# Fitting a minibinder to a DUF4031 domain-containing protein

How does a small protein cover greasy side chains when charged ones lie all around them? This site on a DUF4031 domain-containing protein mixes aromatic rings and methionines with arginines and acids, so a binder must shield the nonpolar surface from water while accommodating the charges.

Target sequence: MTVFIDDMYRYAIGQFRGMQMSHMIADTDAELHALATLIGMKHEWYQGDHYDVPVARRDQALVFGAVAVTWRQCGAMRRRRQVEGRCGAPEEAVRWYAGWRRAQKISTGET

Starting binder, 89 residues: VKELNFSSLSNEELAEFIEYALEMANGIENELEDYGPGEPSRAEKASRRLRRLKKEFLRTGDPEEVLRLLEKNREVFAKAWEDFWKDRQ

Computed backbone of the complex, before any changes:
Amino acid sequence: MTVFIDDMYRYAIGQFRGMQMSHMIADTDAELHALATLIGMKHEWYQGDHYDVPVARRDQALVFGAVAVTWRQCGAMRRRRQVEGRCGAPEEAVRWYAGWRRAQKISTGET
Amino acid sequence: VKELNFSSLSNEELAEFIEYALEMANGIENELEDYGPGEPSRAEKASRRLRRLKKEFLRTGDPEEVLRLLEKNREVFAKAWEDFWKDRQ
């Protein structure tokens, strides 16, 4: 059980109100909320499966044990948590996601 | 990596791409002023507009407005495009 934080702050899509944002996710909401509280995030900032963390708070999240991942890994892990109830290992995330996408195309009957 | 060409997407691929891109920018819609005051960024504006246009696109199947928005904001969605195709074999 662990908390993860991505590197979306590096990209144009991560810009928000003059800040640079990353996603923070976890295997459980309890872990996620606990670390969010430690870095001064308010509970109402919770987005249903993650917090958006400004880069100014990102280093503190890492100090409290969040694991750095790429935003590609984070996106895959968010989907995995939705589907399987856990984020899974970051190094497996992209491969898992590719497999999930393939299975979805078959199940929807699209060609 | 595939050349950035939004109009090459089928409607199915475009729907998948929109969902992928919005997942990446999902937290950008945070409206809470405590994060900081200021003018909405290009990424914020584009993402909000994309969410609105997604609803209409899914309802009608007409990709024109979504494609126009994506083309106007290529820089914002370029990383999502790159990673979208890396995830698909």

All structures and binding changes described here come from computer prediction, not laboratory measurement.

The binder meets the target with helices 1, 2 and 4 and the long loop between helices 1 and 2. Each round mutates the working design, meaning the best binder so far, and is compared with it.

## The contact helices and the loop beside them

What happens with M24->Y/A43->L, which enlarges side chains in helices 1 and 2?

Result: Predicted binding is reduced. In the working design, M24 rests against the target's W71 and G75, and A43 against its I13. The variant cannot be placed reliably, so its contacts are unknown. Crowding is plausible at either position.

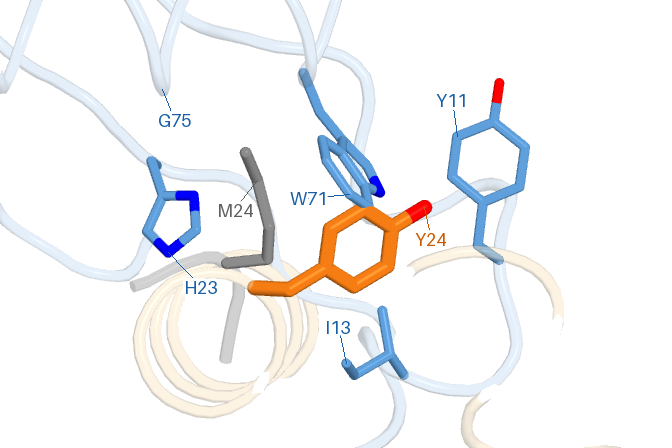
M24->Y overlaid on the earlier pose near target W71 and G75, with the old side chain gray, the new one orange and target residues blue. Only one of the repeated predictions is pictured each time, with dashes for its possible hydrogen bonds; the text follows the consensus of the predictions, so the two can differ.

How does E23->P/G38->Y/K86->E fare, spanning helix 1, the loop and helix 4?

Result: Predicted affinity falls. Binder E23 forms a salt bridge with target R79 and a backbone hydrogen bond to R78, while binder G38 grazes target R17 and binder K86 lies against target R72. No dependable pose emerges for the variant. Proline may distort helix 1, though the other mutations could also be responsible.

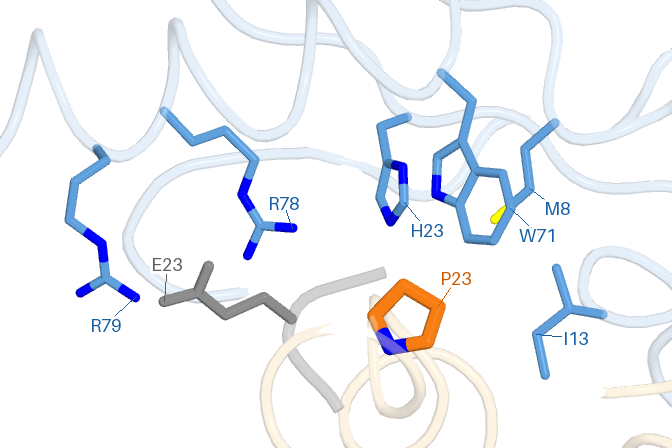
E23->P with target W71, R78 and R79.

What about E19->S/N30->I/D87->S, which removes two acids and makes a loop position nonpolar?

Result: The combination is predicted to be damaging. Binder E19 has no consistent partner, and N30 only skims the target's F16, W45, Q47 and D52. Binder D87 makes a salt bridge with target R72, which serine cannot reproduce. That loss may matter, but the variant's placement is uncertain and the mutations are not separated.

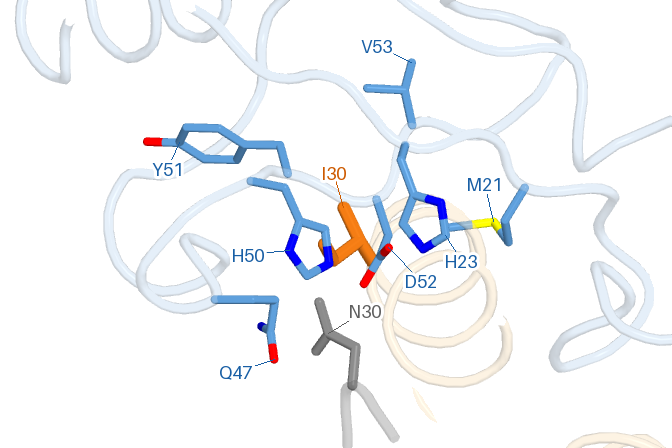
N30->I overlaid on the earlier pose, with target Q47, H50 and D52.

What do two tryptophans, A43->W/R88->W, do in helices 2 and 4?

Result: They reduce predicted binding. The binder's R88 sits against the target's like-charged R101, so a neutral replacement might ease repulsion. Its A43, however, meets target I13 with just a methyl group. With no reliable pose to inspect, we can only suspect that tryptophan, like leucine earlier, is too large there.

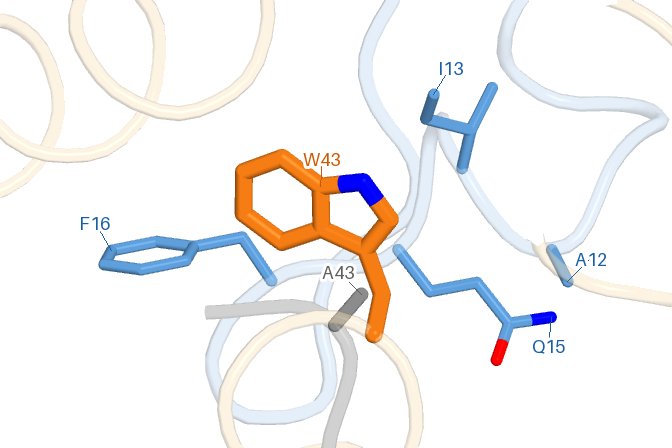
A43->W with target A12, I13, Q15 and F16.

How does the binder respond to N26->E/N30->S/D83->T, polar exchanges in the loop and helix 4?

Result: Its predicted affinity falls. Both asparagines touch the target only lightly, N26 near the target's H23, H50 and R78, while binder D83 lies against target R72. The variant has no trustworthy pose, and the old contacts do not single out a cause.

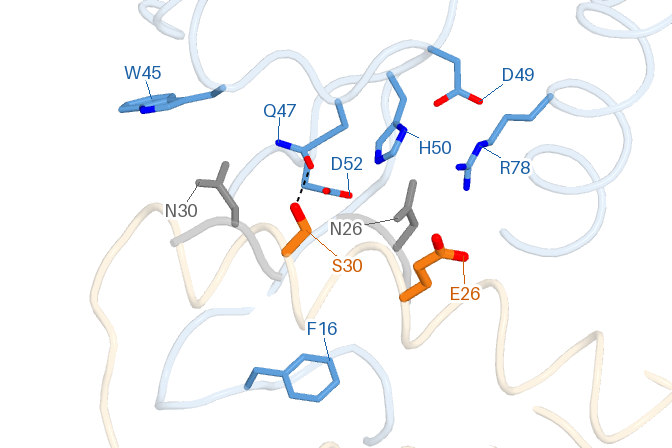
N26->E/N30->S with target W45, Q47, H50, D52 and R78.

What follows from M24->D alone, in helix 1?

Result: Predicted binding is reduced. Methionine offers a flexible nonpolar surface to the target's W71 and G75. Aspartate is shorter, charged and costly to strip of water. Although the new contacts cannot be established, this single mutation suggests that the position needs hydrophobic character.

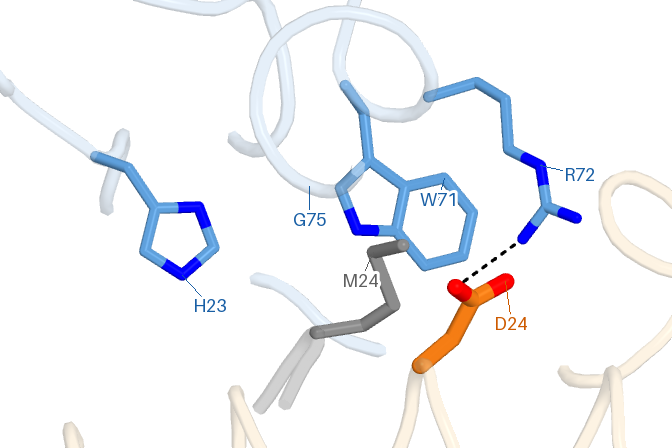
M24->D with target H23, W71, R72 and G75.

What is the effect of E44->K/K86->R, a charge reversal in helix 2 with a conservative exchange in helix 4?

Result: The pair is predicted to be damaging. The binder's E44 lies against target F16 and forms a salt bridge with R17, where lysine would bring like charges together. That seems a likelier cause than arginine replacing binder K86 beside target R72, but no reliable pose confirms it.

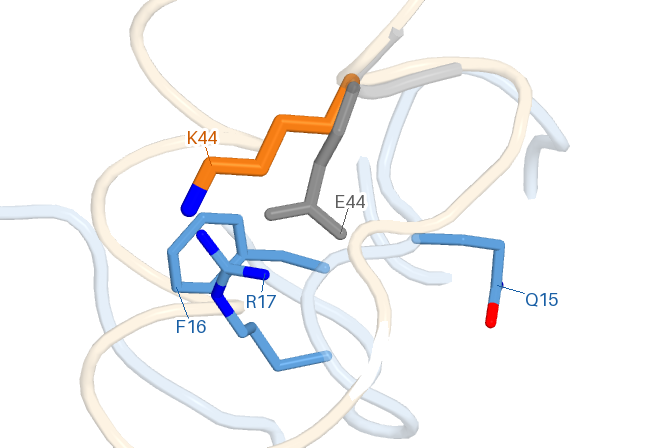
Binder E44->K overlaid on the earlier pose, with target Q15, F16 and R17.

And a lone charge reversal in helix 1, E19->R?

Result: Predicted affinity falls, and the binder's placement becomes uncertain. E19 has no lasting target contact, so direct contacts do not explain this. Longer-range electrostatics might, since the target's R79 and R101 are in the neighborhood.

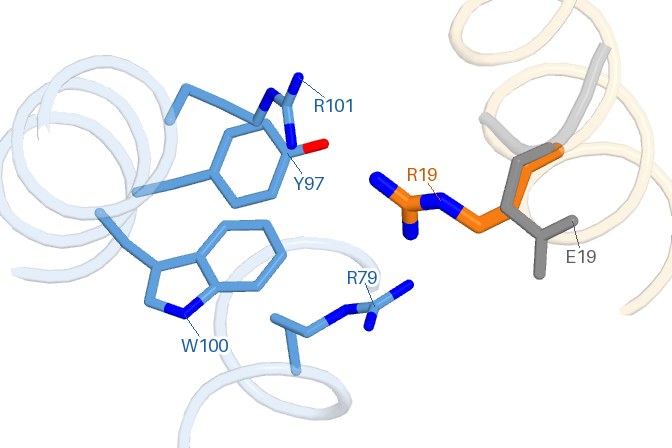
E19->R overlaid on the earlier pose, with target R79, Y97, W100 and R101.

What comes of L32->P/K79->Q, placing proline in the loop and removing a charge from helix 4?

Result: Predicted binding is greatly improved, and this becomes the working design. Both positions keep their partners, with P32 against the target's E44 and W45, and Q79 against its Y11 and W71. Elsewhere, binder A25 and E29 gain backbone hydrogen bonds to target H23 and Q47, respectively. Binder F77 reaches target I13, while binder I28 leaves target M21.

Proline restricts backbone motion and may hold the loop in a suitable shape. Glutamine may be easier than lysine to shelter against aromatic rings. Either mutation, or both, could account for the gain.

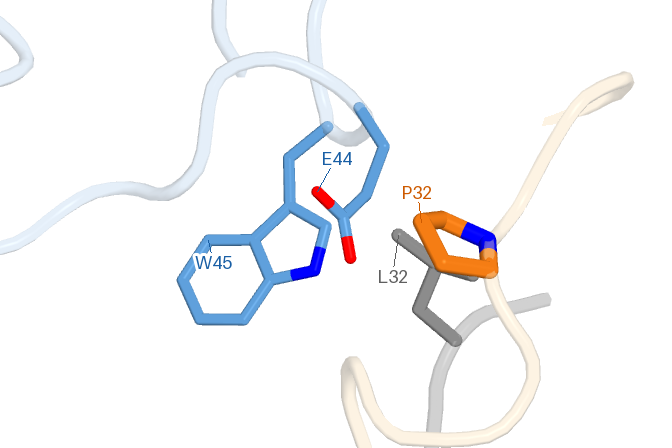
L32->P with target E44 and W45.

## Along the binding loop

What does N26->P do near the start of the loop?

Result: It is predicted to be advantageous and joins the working design. Asparagine only brushes the surface here, whereas proline settles against the target's M8, G14 and M21. Binder G27 gains a backbone hydrogen bond to target D52, and binder Y35 contacts target M19. The salt bridge from binder E31 to target R17 is lost, as is the contact of binder P32 with target E44. The compact nonpolar ring probably suits this patch while orienting the adjacent backbone.

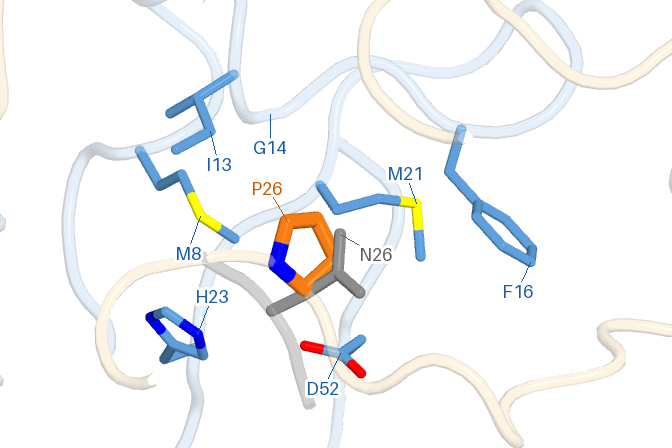
N26->P with target M8, G14, M21 and D52.

Farther along the loop, how does Y35->R perform?

Result: Predicted affinity falls sharply. Tyrosine contacts the target's F16 and M19. Arginine keeps F16, trades M19 for W45 and hydrogen bonds to the backbone of target D52. Meanwhile, binder E31 gains target F16 and binder P26 loses target M21. The new hydrogen bond probably cannot repay the cost of placing a charge among nonpolar side chains.

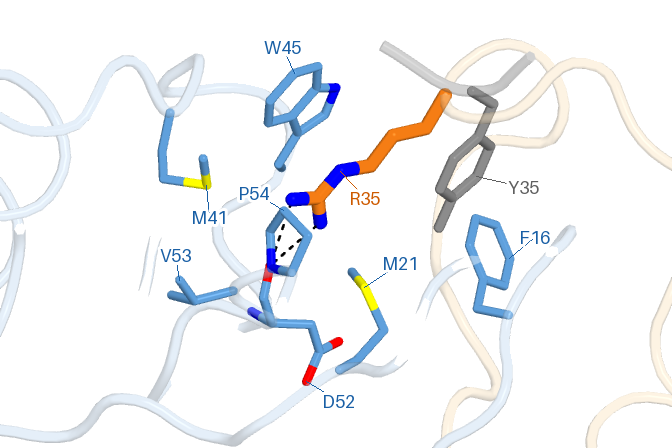
Y35->R, with the old binder overlaid on the new pose, beside target F16, W45 and D52.

What happens when E29->H/E33->M/E44->Q replaces acids in the loop and helix 2?

Result: Predicted binding is reduced. Binder H29 lies against target Q47 and makes a backbone hydrogen bond to it, where glutamate only grazed it. Position 33 has no regular partner either way. Binder Q44 keeps target F16 but exchanges the R17 salt bridge for a hydrogen bond to that arginine's backbone.

Binder P26 and N30 gain contacts, while A25 loses its hydrogen bond to target H23. Losing the charge pair is a plausible cause, consistent with the round containing E44->K, although neither round isolates it.

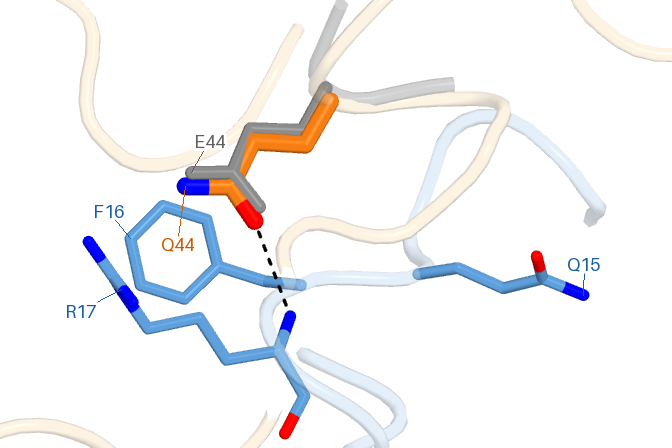
Binder E44->Q with target Q15, F16 and R17.

How does the loop take P26->V/E29->L/E31->D?

Result: The set is predicted to be strongly damaging. Valine keeps proline's target partners M8, G14 and M21 and adds F16 and D52. Binder position 29 still only skims target Q47, and position 31 still lacks a consistent partner. These contacts do not explain the drop. Losing proline's backbone restraint might, though the other mutations may contribute.

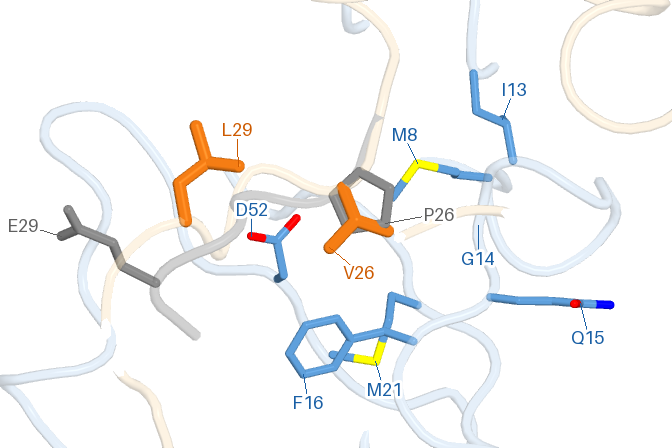
P26->V/E29->L with target M8, G14, F16, M21 and D52.

## Where helices 1 and 4 flank the loop

What is the outcome of E23->F/Y35->M/D83->S, across helix 1, the loop and helix 4?

Result: Predicted affinity rises, and all three mutations enter the working design. Binder F23 gives up the salt bridge with target R79 but lies against G75, R78 and R79, keeping the backbone hydrogen bond to R78. Binder M35 contacts target M19 and W45 rather than F16 and M19, and binder S83 stays against target R72. Elsewhere, binder E31 gains target F16, binder P26 loses target M21, and binder R88 approaches the like-charged target K105.

An aromatic ring can lie favorably along arginine side chains, and flexible methionine may suit the nonpolar patch. How the credit divides is unknown.

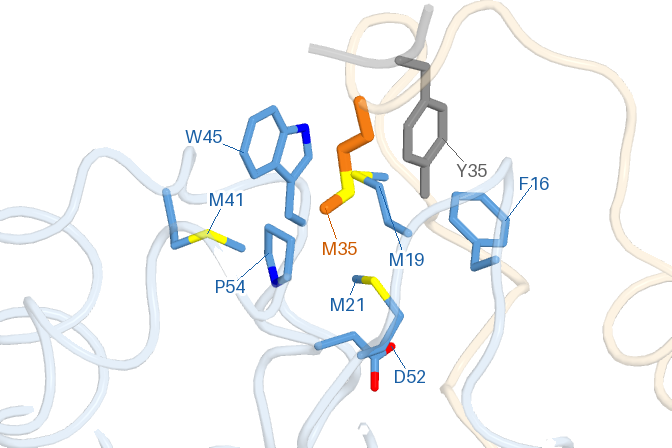
Y35->M with target F16, M19, M41 and W45.

What does adding a hydroxyl with A25->S do just after helix 1?

Result: Predicted binding is essentially unchanged, so the working design keeps alanine. Both residues touch target I13 and make a backbone hydrogen bond to H23. Binder N30 gains a hydrogen bond to the backbone of target Y46, without evident benefit. Serine seems small enough to preserve the fit.

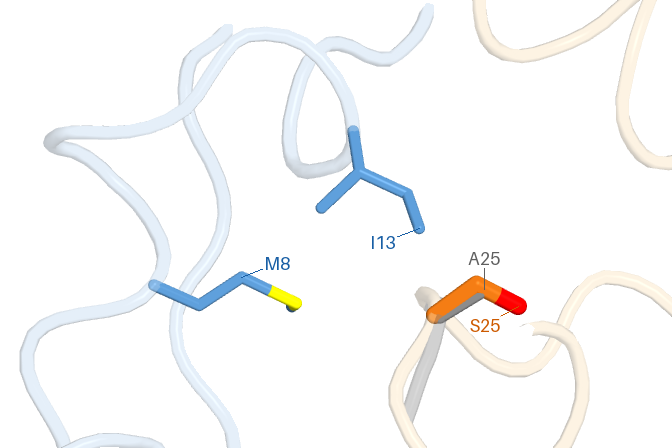
A25->S with target M8 and I13.

How does Q79->E, an acid in place of an amide, fare in helix 4?

Result: It is predicted to be tolerated, with no clear gain, and the working design keeps glutamine. Glutamate lies against the same target rings, Y11 and W71, perhaps because its shape is so similar. Binder E16 gains salt bridges to target R101 and K105, and binder S83 a hydrogen bond to target R72. Extra polar contacts need not raise predicted affinity.

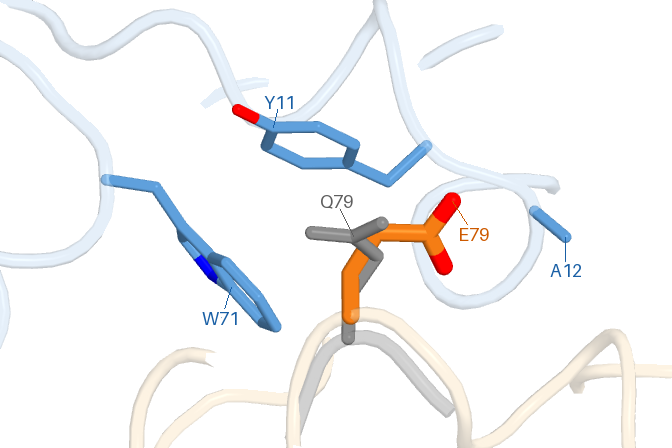
Q79->E with target Y11, A12 and W71.

## The whole interface

The best design of the series carries E23->F/N26->P/L32->P/Y35->M/K79->Q/D83->S. Its predicted binding is greatly improved over the start, and its interface is modelled with confidence.

Final sequence: VKELNFSSLSNEELAEFIEYALFMAPGIENEPEDMGPGEPSRAEKASRRLRRLKKEFLRTGDPEEVLRLLEKNREVFAQAWESFWKDRQ

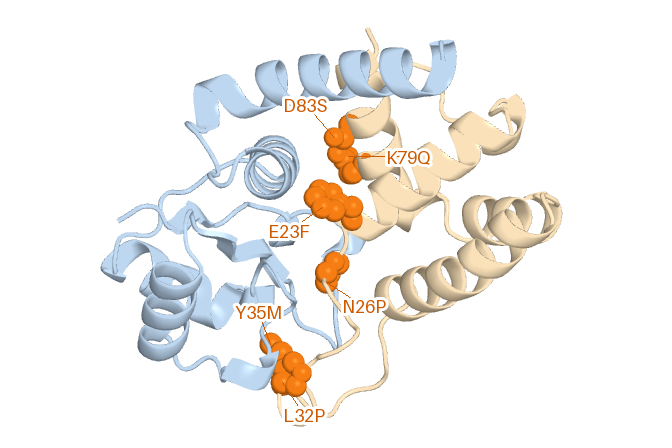
The final complex, with the target pale blue, the binder pale orange and side chains that differ from the start as orange spheres.

What does this target want from a binder? In the loop, the predictions favor proline at 26, against target M8 and G14, and an uncharged, hydrophobic residue at 35, beside target M19 and W45. Alanine or serine serves at 25, with the loop backbone hydrogen bonding to target H23 and D52. In helix 1, they favor methionine at 24, against target W71, and retaining glutamate at 19.

With less certainty, because these positions changed alongside others, the predictions favor binder P32 against target W45, binder F23 along target R78 and R79, a small residue at 43 beside target I13, and acids at 44 and 87 facing target R17 and R72. Glutamine and glutamate do about equally well at 79.

They argue against aspartate at binder position 24 and arginine at 19 or 35, and more tentatively against bulk at 43, proline at 23 and valine in place of proline at 26.